Biochemist: An arginine reaches out from a helix in the middle of this site, with more arginines on either side. The target is a bacterial four-helix bundle protein, and the binder is a nanobody.

Target sequence: MAGEQSHRDLIAWQEAMNLVEAVYRVTSIFPKEEAFGLIAQMRRAAISIPSNIAEGAARNSSREFFQYLGVATASMAELETQLELAERLKILAKDTDILVRVRRVGRLVNSLRNSFRRGSSSL

Starting nanobody: QVQLVESGGGLVQAGGSLRLSCAASGFNISGIDEYWYRQAPGKEREWVAAIEDDDDEIEYADSVKGRFTISRDNAKNTVYLQMNSLKPEDTAVYYCYVIIHKQYWGQGTQVTVSA

A model of the two together, with the target as the first chain:
């Protein structure tokens, strides 16, 4: 990817960091019985997202960056599943904005991945 | 070259309406997700709305849901943000944002809502 080298300038990374904060806030009120279950799994999946964006951006290869963004996408799917499960179990309230945040981060990551396929589209 | 140019901002009284435009050049907005962000003085930039490339999914921040409407006109290569029932807390510079081969921002358009 030509141009900017720092992951901190990527909206996808910034929004993923905000998502991690939101996951920590939401899971802080989960039942203690989930400390080693949903809480731990959701926080791990959430952290993986900005971590893989940052690691991919630190590579010197667009191919490697694309691969790391794929891992971030997989972690997004995992987190979304866990959030939907938490809603079904009535541990997470239905009207939280966290699923909207997950979907937005997913779109940003996908937009970034797709940028490697588009090339110039200024035809 | 890729460019995004926002327009339609201005000064309006609370309860009023504005329509922002994001005119794109150098690429076709068809096939590209478009995002609106805003930044108030002393605050971090925040997401406002998004429209996916196929118009099947539109999302809004909770603070603007029901008041703002995002849309696109592919023939004019322009994305719009219709802002109704404006409040002083909507005062900000509004930016459109896309990712094509890299990140692109418009220059921003100032919206000021007076009490």
């Amino acid at each position: 990817m030509a141009g900017e080298q720092s992951h901190r300038d990527l909206i996808a990374w910034q929004e993923a960091m905000n998502l991690v904060e939101a996951v920590y806030r939401v899971t802080s009120i989960f039942p203690k019985e989930e400390a080693f279950g949903l809480i731990a799994q959701m926080r791990r999946a959430a952290i993986s997202i900005p971590s893989n964006i940052a690691e991919g951006a630190a590579r010197n290869s667009s191919r490697e960056f694309f691969q790391y963004l794929g891992v971030a996408t997989a972690s997004m799917a995992e987190l979304e599943t866990q959030l939907e499960l938490a809603e079904r179990l009535k541990i997470l309230a239905k009207d939280t904005d966290i699923l909207v945040r997950v979907r937005r981060v997913g779109r940003l990551v996908n937009s970034l991945r797709n940028s490697f396929r588009r090339g110039s589209s200024s035809l | 070259q890729v460019q995004l140019v926002e327009s339609g901002g201005g000064l309006v009284q609370a309860g009023g309406s504005l329509r922002l435009s994001c005119a794109a050049s150098g690429f076709n907005i068809s096939g590209i997700d478009e995002y609106w962000y805003r930044q108030a003085p002393g605050k971090e930039r925040e997401w406002v709305a998004a429209i996916e490339d196929d118009d099947d999914e539109i999302e809004y921040a909770d603070s603007v849901k029901g008041r703002f409407t995002i849309s696109r006109d592919n023939a004019k290569n322009t994305v719009y943000l219709q802002m109704n029932s404006l409040k002083p807390e909507d005062t900000a510079v509004y930016y459109c944002y896309v990712i094509i081969h890299k990140q692109y921002w418009g220059q921003g358009t100032q919206v000021t809502v007076s009490a």

Numbering runs sequentially along each chain, not by an antibody scheme. How do the two meet?

Structural biologist: All structures here are predictions, and every outcome is a computed assessment of the interface, not a measurement. That arginine is the target's Arg107, met by binder Tyr35 and Glu52. The nanobody lies along the helix from target Arg103 to Arg118, while its CDR3 loop and framework also reach target Asp9, Leu10 and Ile11.

Biochemist: The first candidate makes two substitutions in the binder, I32Y in CDR1 and Q103D in CDR3. How does it fare?

Structural biologist: It scores above the start and becomes the running best. Ile32 lay against target Arg118, whereas Tyr32 rests on Ser115. Asp103 keeps glutamine's contact with target Leu10 and its hydrogen bond to the Ile11 backbone, but loses the one to Asp9. Binder His101 gains hydrogen bonds with target Ser115, so a closer fit there may outweigh the losses.

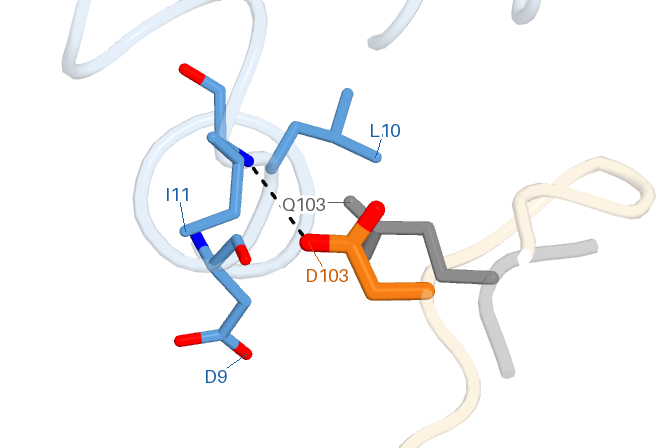
Q103D beside target Asp9, Leu10 and Ile11, with the old side chain gray, the new one orange and target residues blue. Only one of the repeated predictions is pictured each time, with dashes for its possible hydrogen bonds; only those that persist from model to model count as bonds in the text.

Biochemist: What about E52D and E57D, which shorten two acids in CDR2?

Structural biologist: The pair is superior by the score and is carried forward. Glu52 formed a salt bridge with target Arg107, which Glu57 only grazed. Now Asp57 makes the bridge and Asp52 hardly reaches. The arginine may be better served from position 57, though the two effects can't be separated.

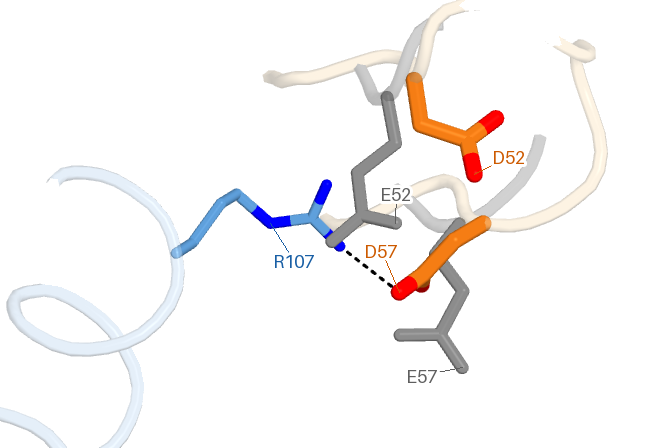
E52D and E57D around target Arg107.

Biochemist: And valine in both CDR1 and CDR3, Y32V with D103V?

Structural biologist: That ranks far lower, with no reliable binding pose. Tyr32 covered target Ser115, and Asp103 hydrogen-bonded to the target's Ile11 backbone. Valine offers less surface than the ring and has no polar side chain group, so either change could be responsible.

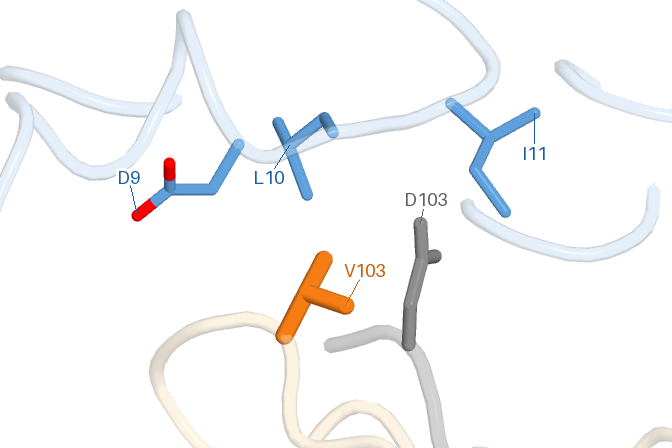
D103V near target Asp9, Leu10 and Ile11.

Biochemist: How does D53G in CDR2 do alongside Y97K in CDR3?

Structural biologist: It scores far below the running best, and the prediction cannot place the nanobody with confidence. Glycine removes Asp53's salt bridge to target Arg118. Lysine puts a charge where Tyr97 lay against target Ile11, plausibly a poor match for that hydrophobic neighbor.

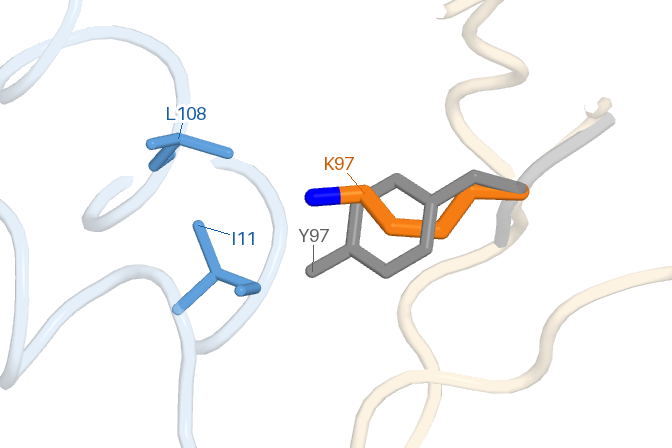
Y97K laid onto the earlier design's pose, with target Ile11 and Leu108.

Biochemist: Suppose two CDR2 acids become tryptophans, D53W and E59W.

Structural biologist: The ranking is about level, so the running best stays. Trp53 touches target Arg118 without the old salt bridge. Trp59 leans on target Arg107 but gives up Glu59's bridges to Arg103 and Arg107, and binder Asp57 loses its bridge too. Broad rings may compensate for the missing charge pairs.

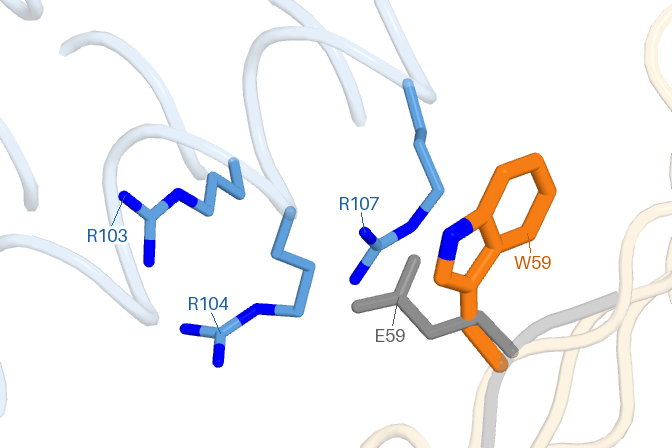
E59W beside target Arg103, Arg104 and Arg107.

Biochemist: What if D53W comes with D52N instead?

Structural biologist: This is computed to be favorable, and it becomes the running best. Asp52 scarcely met target Arg107, while Asn52 hydrogen-bonds to it. Trp53 again trades a salt bridge for packing against target Arg118. With Asp57 and Glu59 nearby, a neutral partner may suit Arg107 better than another acid.

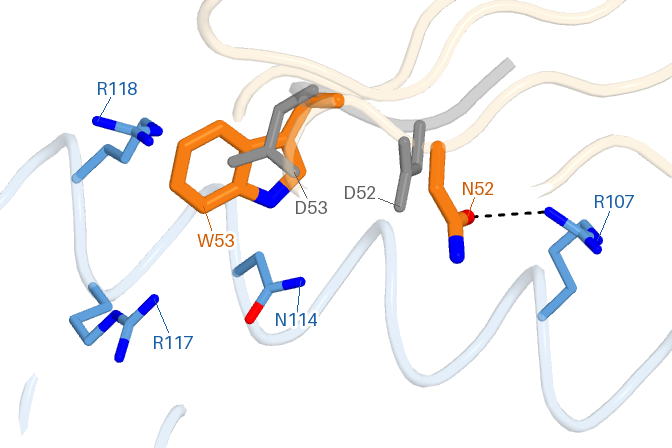
D52N and D53W with target Arg107, Asn114, Arg117 and Arg118.

Biochemist: Next come two leucines, G31L in CDR1 and I99L in CDR3.

Structural biologist: They rank much worse, leaving no dependable pose. Gly31 made a backbone hydrogen bond to target Arg118, and Ile99 sat against target Ser111 and Leu112. Leucine branches farther from the backbone than isoleucine and may fit that spot badly, although bulk at 31 could contribute.

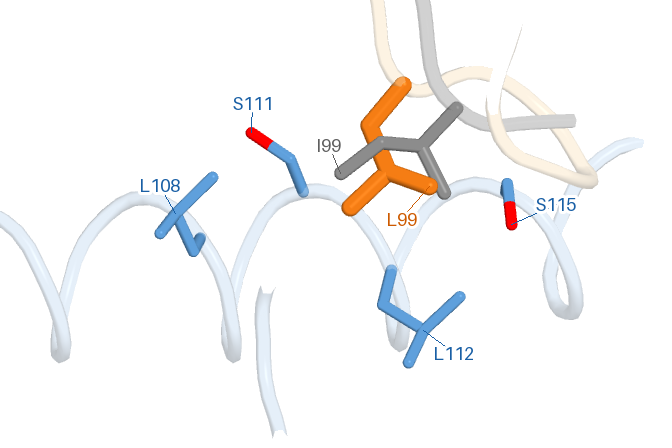
I99L among target Leu108, Ser111, Leu112 and Ser115.

Biochemist: What does G31N do with I51L in CDR2?

Structural biologist: The candidate roughly ties with the running best and isn't kept. Asn31 loses glycine's hydrogen bond to target Arg118, and neither residue at 51 holds a lasting contact. Framework Trp47 picks up target Arg107. That bond from 31 appears dispensable.

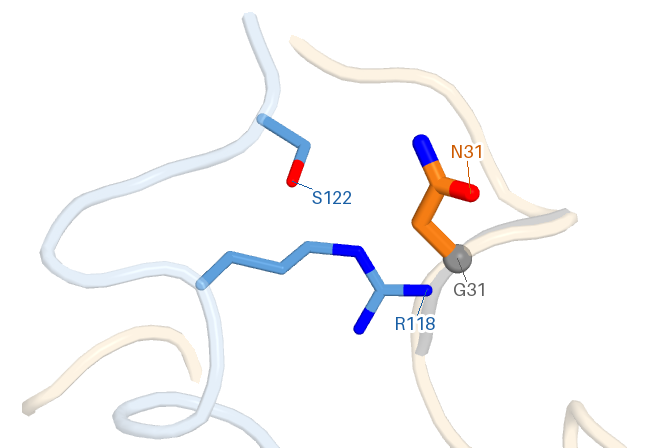
G31N near target Arg118 and Ser122.

Biochemist: And I51E with I58L, both in CDR2?

Structural biologist: That is inferior by the score, and the contacts don't explain it. Position 51 stays clear of the target, and 58 only brushes target Arg107 before and after. Perhaps glutamate disturbs the nanobody's own packing.

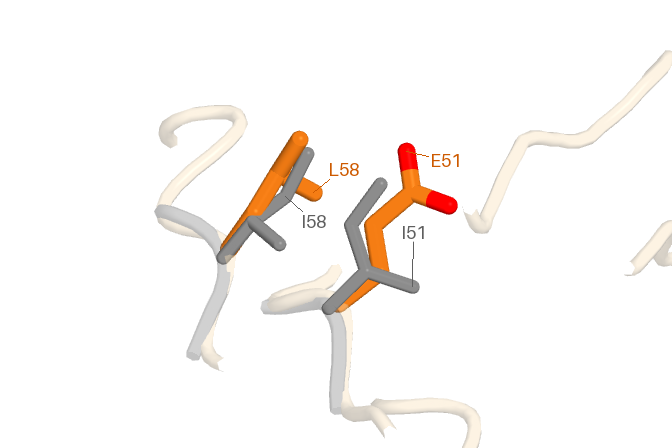
I51E and I58L, with no target residue close enough to be drawn.

Biochemist: How about W53Y together with H101R in CDR3?

Structural biologist: It scores about the same, so nothing changes. Tyr53 keeps tryptophan's contact with target Arg118 and adds Asn114. Arg101 retains a backbone hydrogen bond to target Ser115 and contact with Phe116, giving up histidine's other Ser115 contacts while reaching Gly119. The exchanges seem to balance.

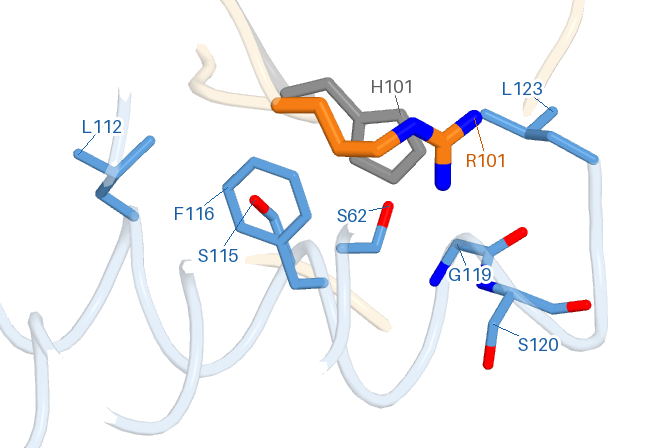
H101R with target residues including Ser115, Phe116 and Gly119.

Biochemist: Now two glutamates, N52E in CDR2 and I100E in CDR3?

Structural biologist: These are computed to be strongly unfavorable. Glu52 turns asparagine's hydrogen bond with target Arg107 into a salt bridge, and Glu100 hydrogen-bonds to target Ser121, where Ile100 merely skimmed Ser115. Those contacts don't account for the drop. Crowding acids together, or removing a hydrophobic side chain from CDR3, might.

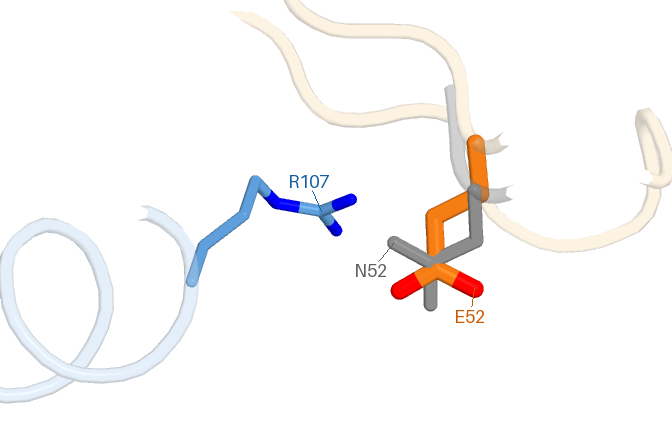
N52E beside target Arg107.

Biochemist: What happens with G31E and Y35F, both in CDR1?

Structural biologist: The score hardly moves, and the running best stands. Glu31 is left with only a glancing contact to target Arg118. Phe35 loses tyrosine's hydrogen bonds to target Ser111 and the Arg107 backbone, yet still lies across Arg107, Leu108 and Ser111. That suggests the ring matters more than the hydroxyl.

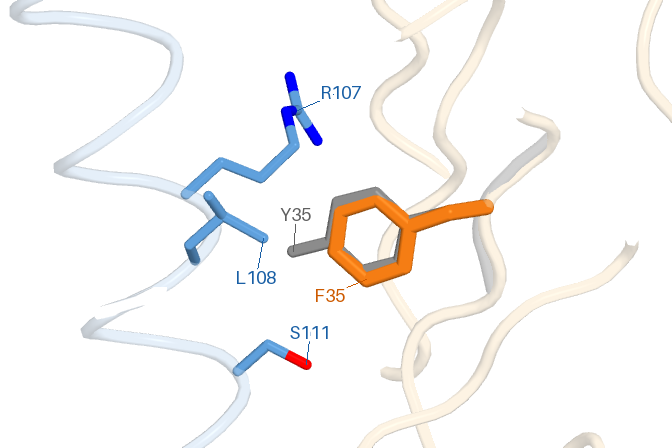
Y35F against target Arg107, Leu108 and Ser111.

Biochemist: And Y35Q with I99E?

Structural biologist: This candidate ranks far lower, and no trustworthy pose emerges. Glutamine removes the ring covering target Leu108, while glutamate brings charge to where Ile99 met target Leu112. Both changes plausibly spoil a hydrophobic patch at the center of the interface.

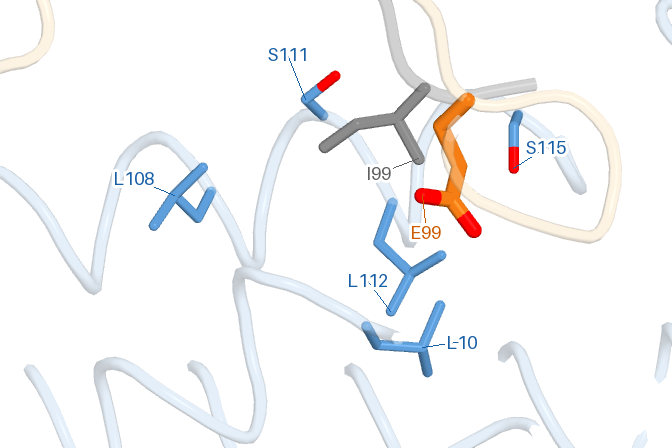
I99E near target Leu10, Leu108, Ser111 and Leu112.

Biochemist: What of D33G in CDR1 with D57E?

Structural biologist: It scores well below the running best, with the binding pose unresolved. Glycine deletes Asp33's hydrogen bond to target Ser111, and glutamate lengthens the side chain bridging to target Arg107. The starting design had a pose with Glu57, so I suspect the loss of Asp33 more.

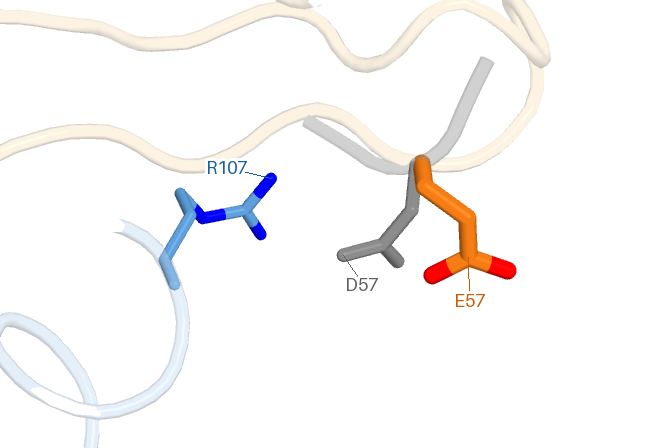
D57E laid onto the earlier design's pose, with target Arg107.

Biochemist: Do threonines serve in place of aspartates, D33T and D103T?

Structural biologist: They are greatly inferior by the score, again without a convincing pose. Asp33 bonded to target Ser111, and Asp103 to the target's Ile11 backbone. Threonine can hydrogen-bond too, but its shorter, branched side chain may not reach those partners.

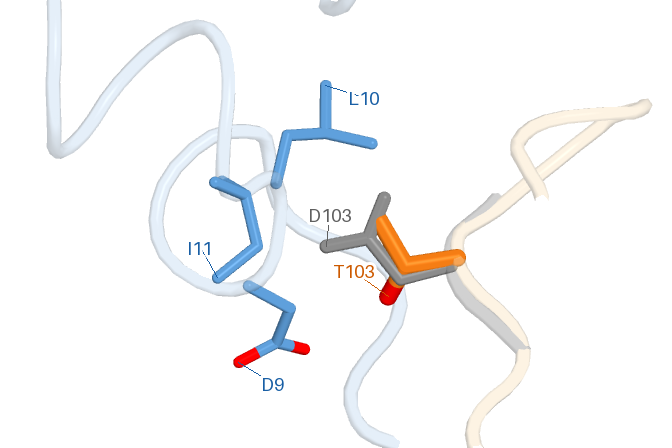
D103T laid onto the earlier design's pose, with target Asp9, Leu10 and Ile11.

Biochemist: How do I99V and D103N fare together in CDR3?

Structural biologist: They rank higher and give a new running best. Val99 keeps isoleucine's contacts with target Ser111 and Leu112. Asn103 hydrogen-bonds to the target's Asp9 backbone, replacing aspartate's contacts with Leu10 and Ile11. Binder Trp53 gains target Asn114, and binder Ile100 gains target Leu123. A smaller side chain and one less negative charge near Asp9 may let the loop settle.

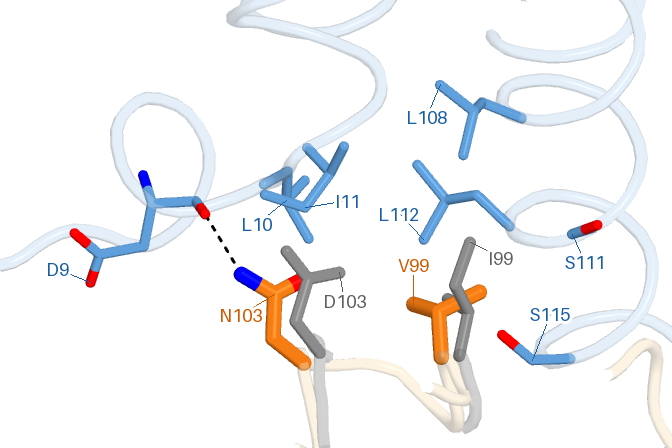
I99V and D103N with target Asp9, Leu10, Ile11, Ser111 and Leu112.

Biochemist: What about N52S with Y97V?

Structural biologist: It ranks worse and is set aside. Ser52 falls almost out of reach of target Arg107, losing asparagine's hydrogen bond. Val97 still meets target Ile11, but offers less surface than tyrosine. Binder Trp53 also leaves target Asn114, so the shorter side chains may shift the whole fit.

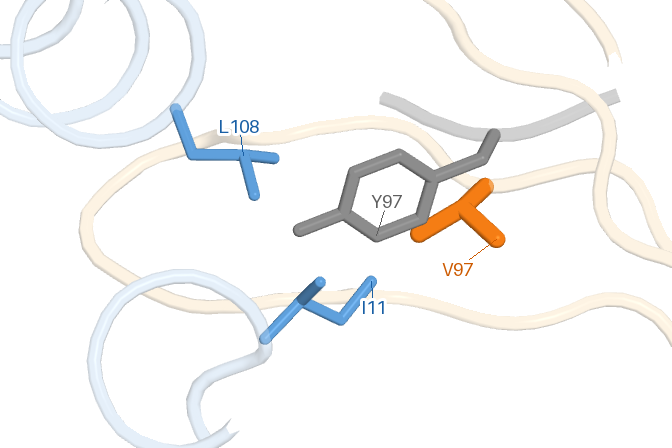
Y97V beside target Ile11 and Leu108.

Biochemist: And G31D combined with H101R?

Structural biologist: The result is essentially even, so the running best is retained. Gly31 now only grazes target Asn114 and Arg118, whereas Asp31 makes backbone hydrogen bonds to Asn114 and Arg117. Arg101 preserves histidine's contacts with target Ser115 and Phe116 and adds a bond to target Ser62. Extra polar contacts at the rim may simply replace bonds to water.

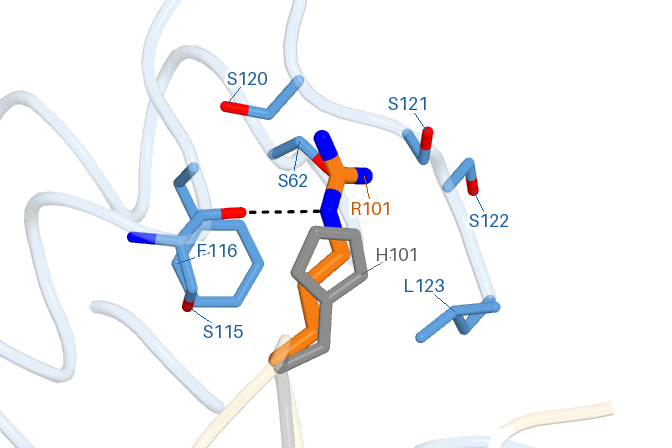
H101R with target residues including Ser62, Ser115 and Phe116.

Biochemist: What comes of F27I and G31Q in CDR1?

Structural biologist: They are computed to be very unfavorable. Neither residue at 27 keeps a contact with the target, and Gln31 loses glycine's faint ones. Farther off, binder Glu59 loses its salt bridge to target Arg103, and Asp57 its backbone bond to Arg107. Since 31 accepts several polar residues, Phe27 may be supporting the loop, but that is an inference.

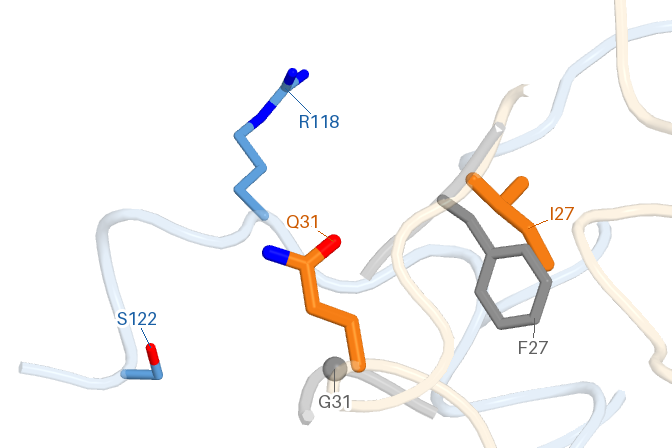
F27I and G31Q, with target Arg118 and Ser122.

Biochemist: Which design comes out best overall?

Structural biologist: The one carrying I32Y, E52N, D53W, E57D, I99V and Q103N relative to the start. It ranks far better than the starting nanobody, and its predicted interface is confident.

Final nanobody: QVQLVESGGGLVQAGGSLRLSCAASGFNISGYDEYWYRQAPGKEREWVAAINWDDDDIEYADSVKGRFTISRDNAKNTVYLQMNSLKPEDTAVYYCYVVIHKNYWGQGTQVTVSA

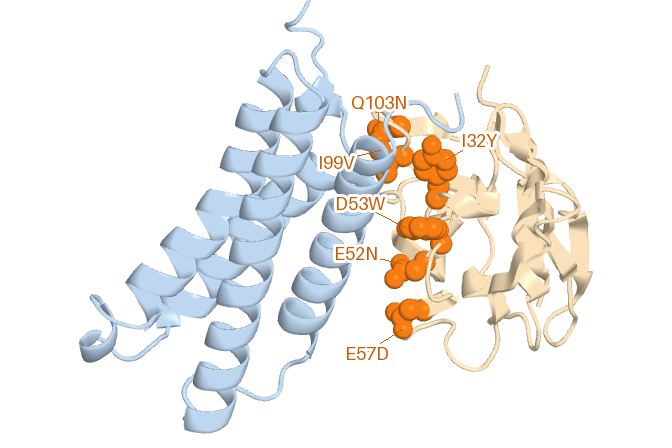
The whole final complex, with the target pale blue, the binder pale orange and side chains that differ from the start as orange spheres.

Biochemist: So what does this target want from a binder?

Structural biologist: The predictions favor a hydrophobic center with well-placed polar partners around it. Over target Leu108, Ser111 and Leu112, that means an aromatic ring at binder 35 and valine or isoleucine at 99, with Asp33 bonding to Ser111. Target Arg107 is best served by Asp57 and Glu59 plus a neutral Asn52, and Glu59 also pairs with target Arg103.

Farther along, they favor aromatics at binder 32 and 53, and histidine or arginine at 101 against target Ser115 and Phe116. Binder Tyr97 and Trp105 cover target Ile11, while Asn103 bonds to the backbone nearby.

The changes to avoid are charge at binder 97, 99 or 100, leucine at 99, valine or threonine at 103, and loss of Asp33 or the ring at 35. Phe27 and a hydrophobic residue at 51 seem worth keeping even without target contacts. Because the substitutions come in pairs, each of these preferences remains an inference.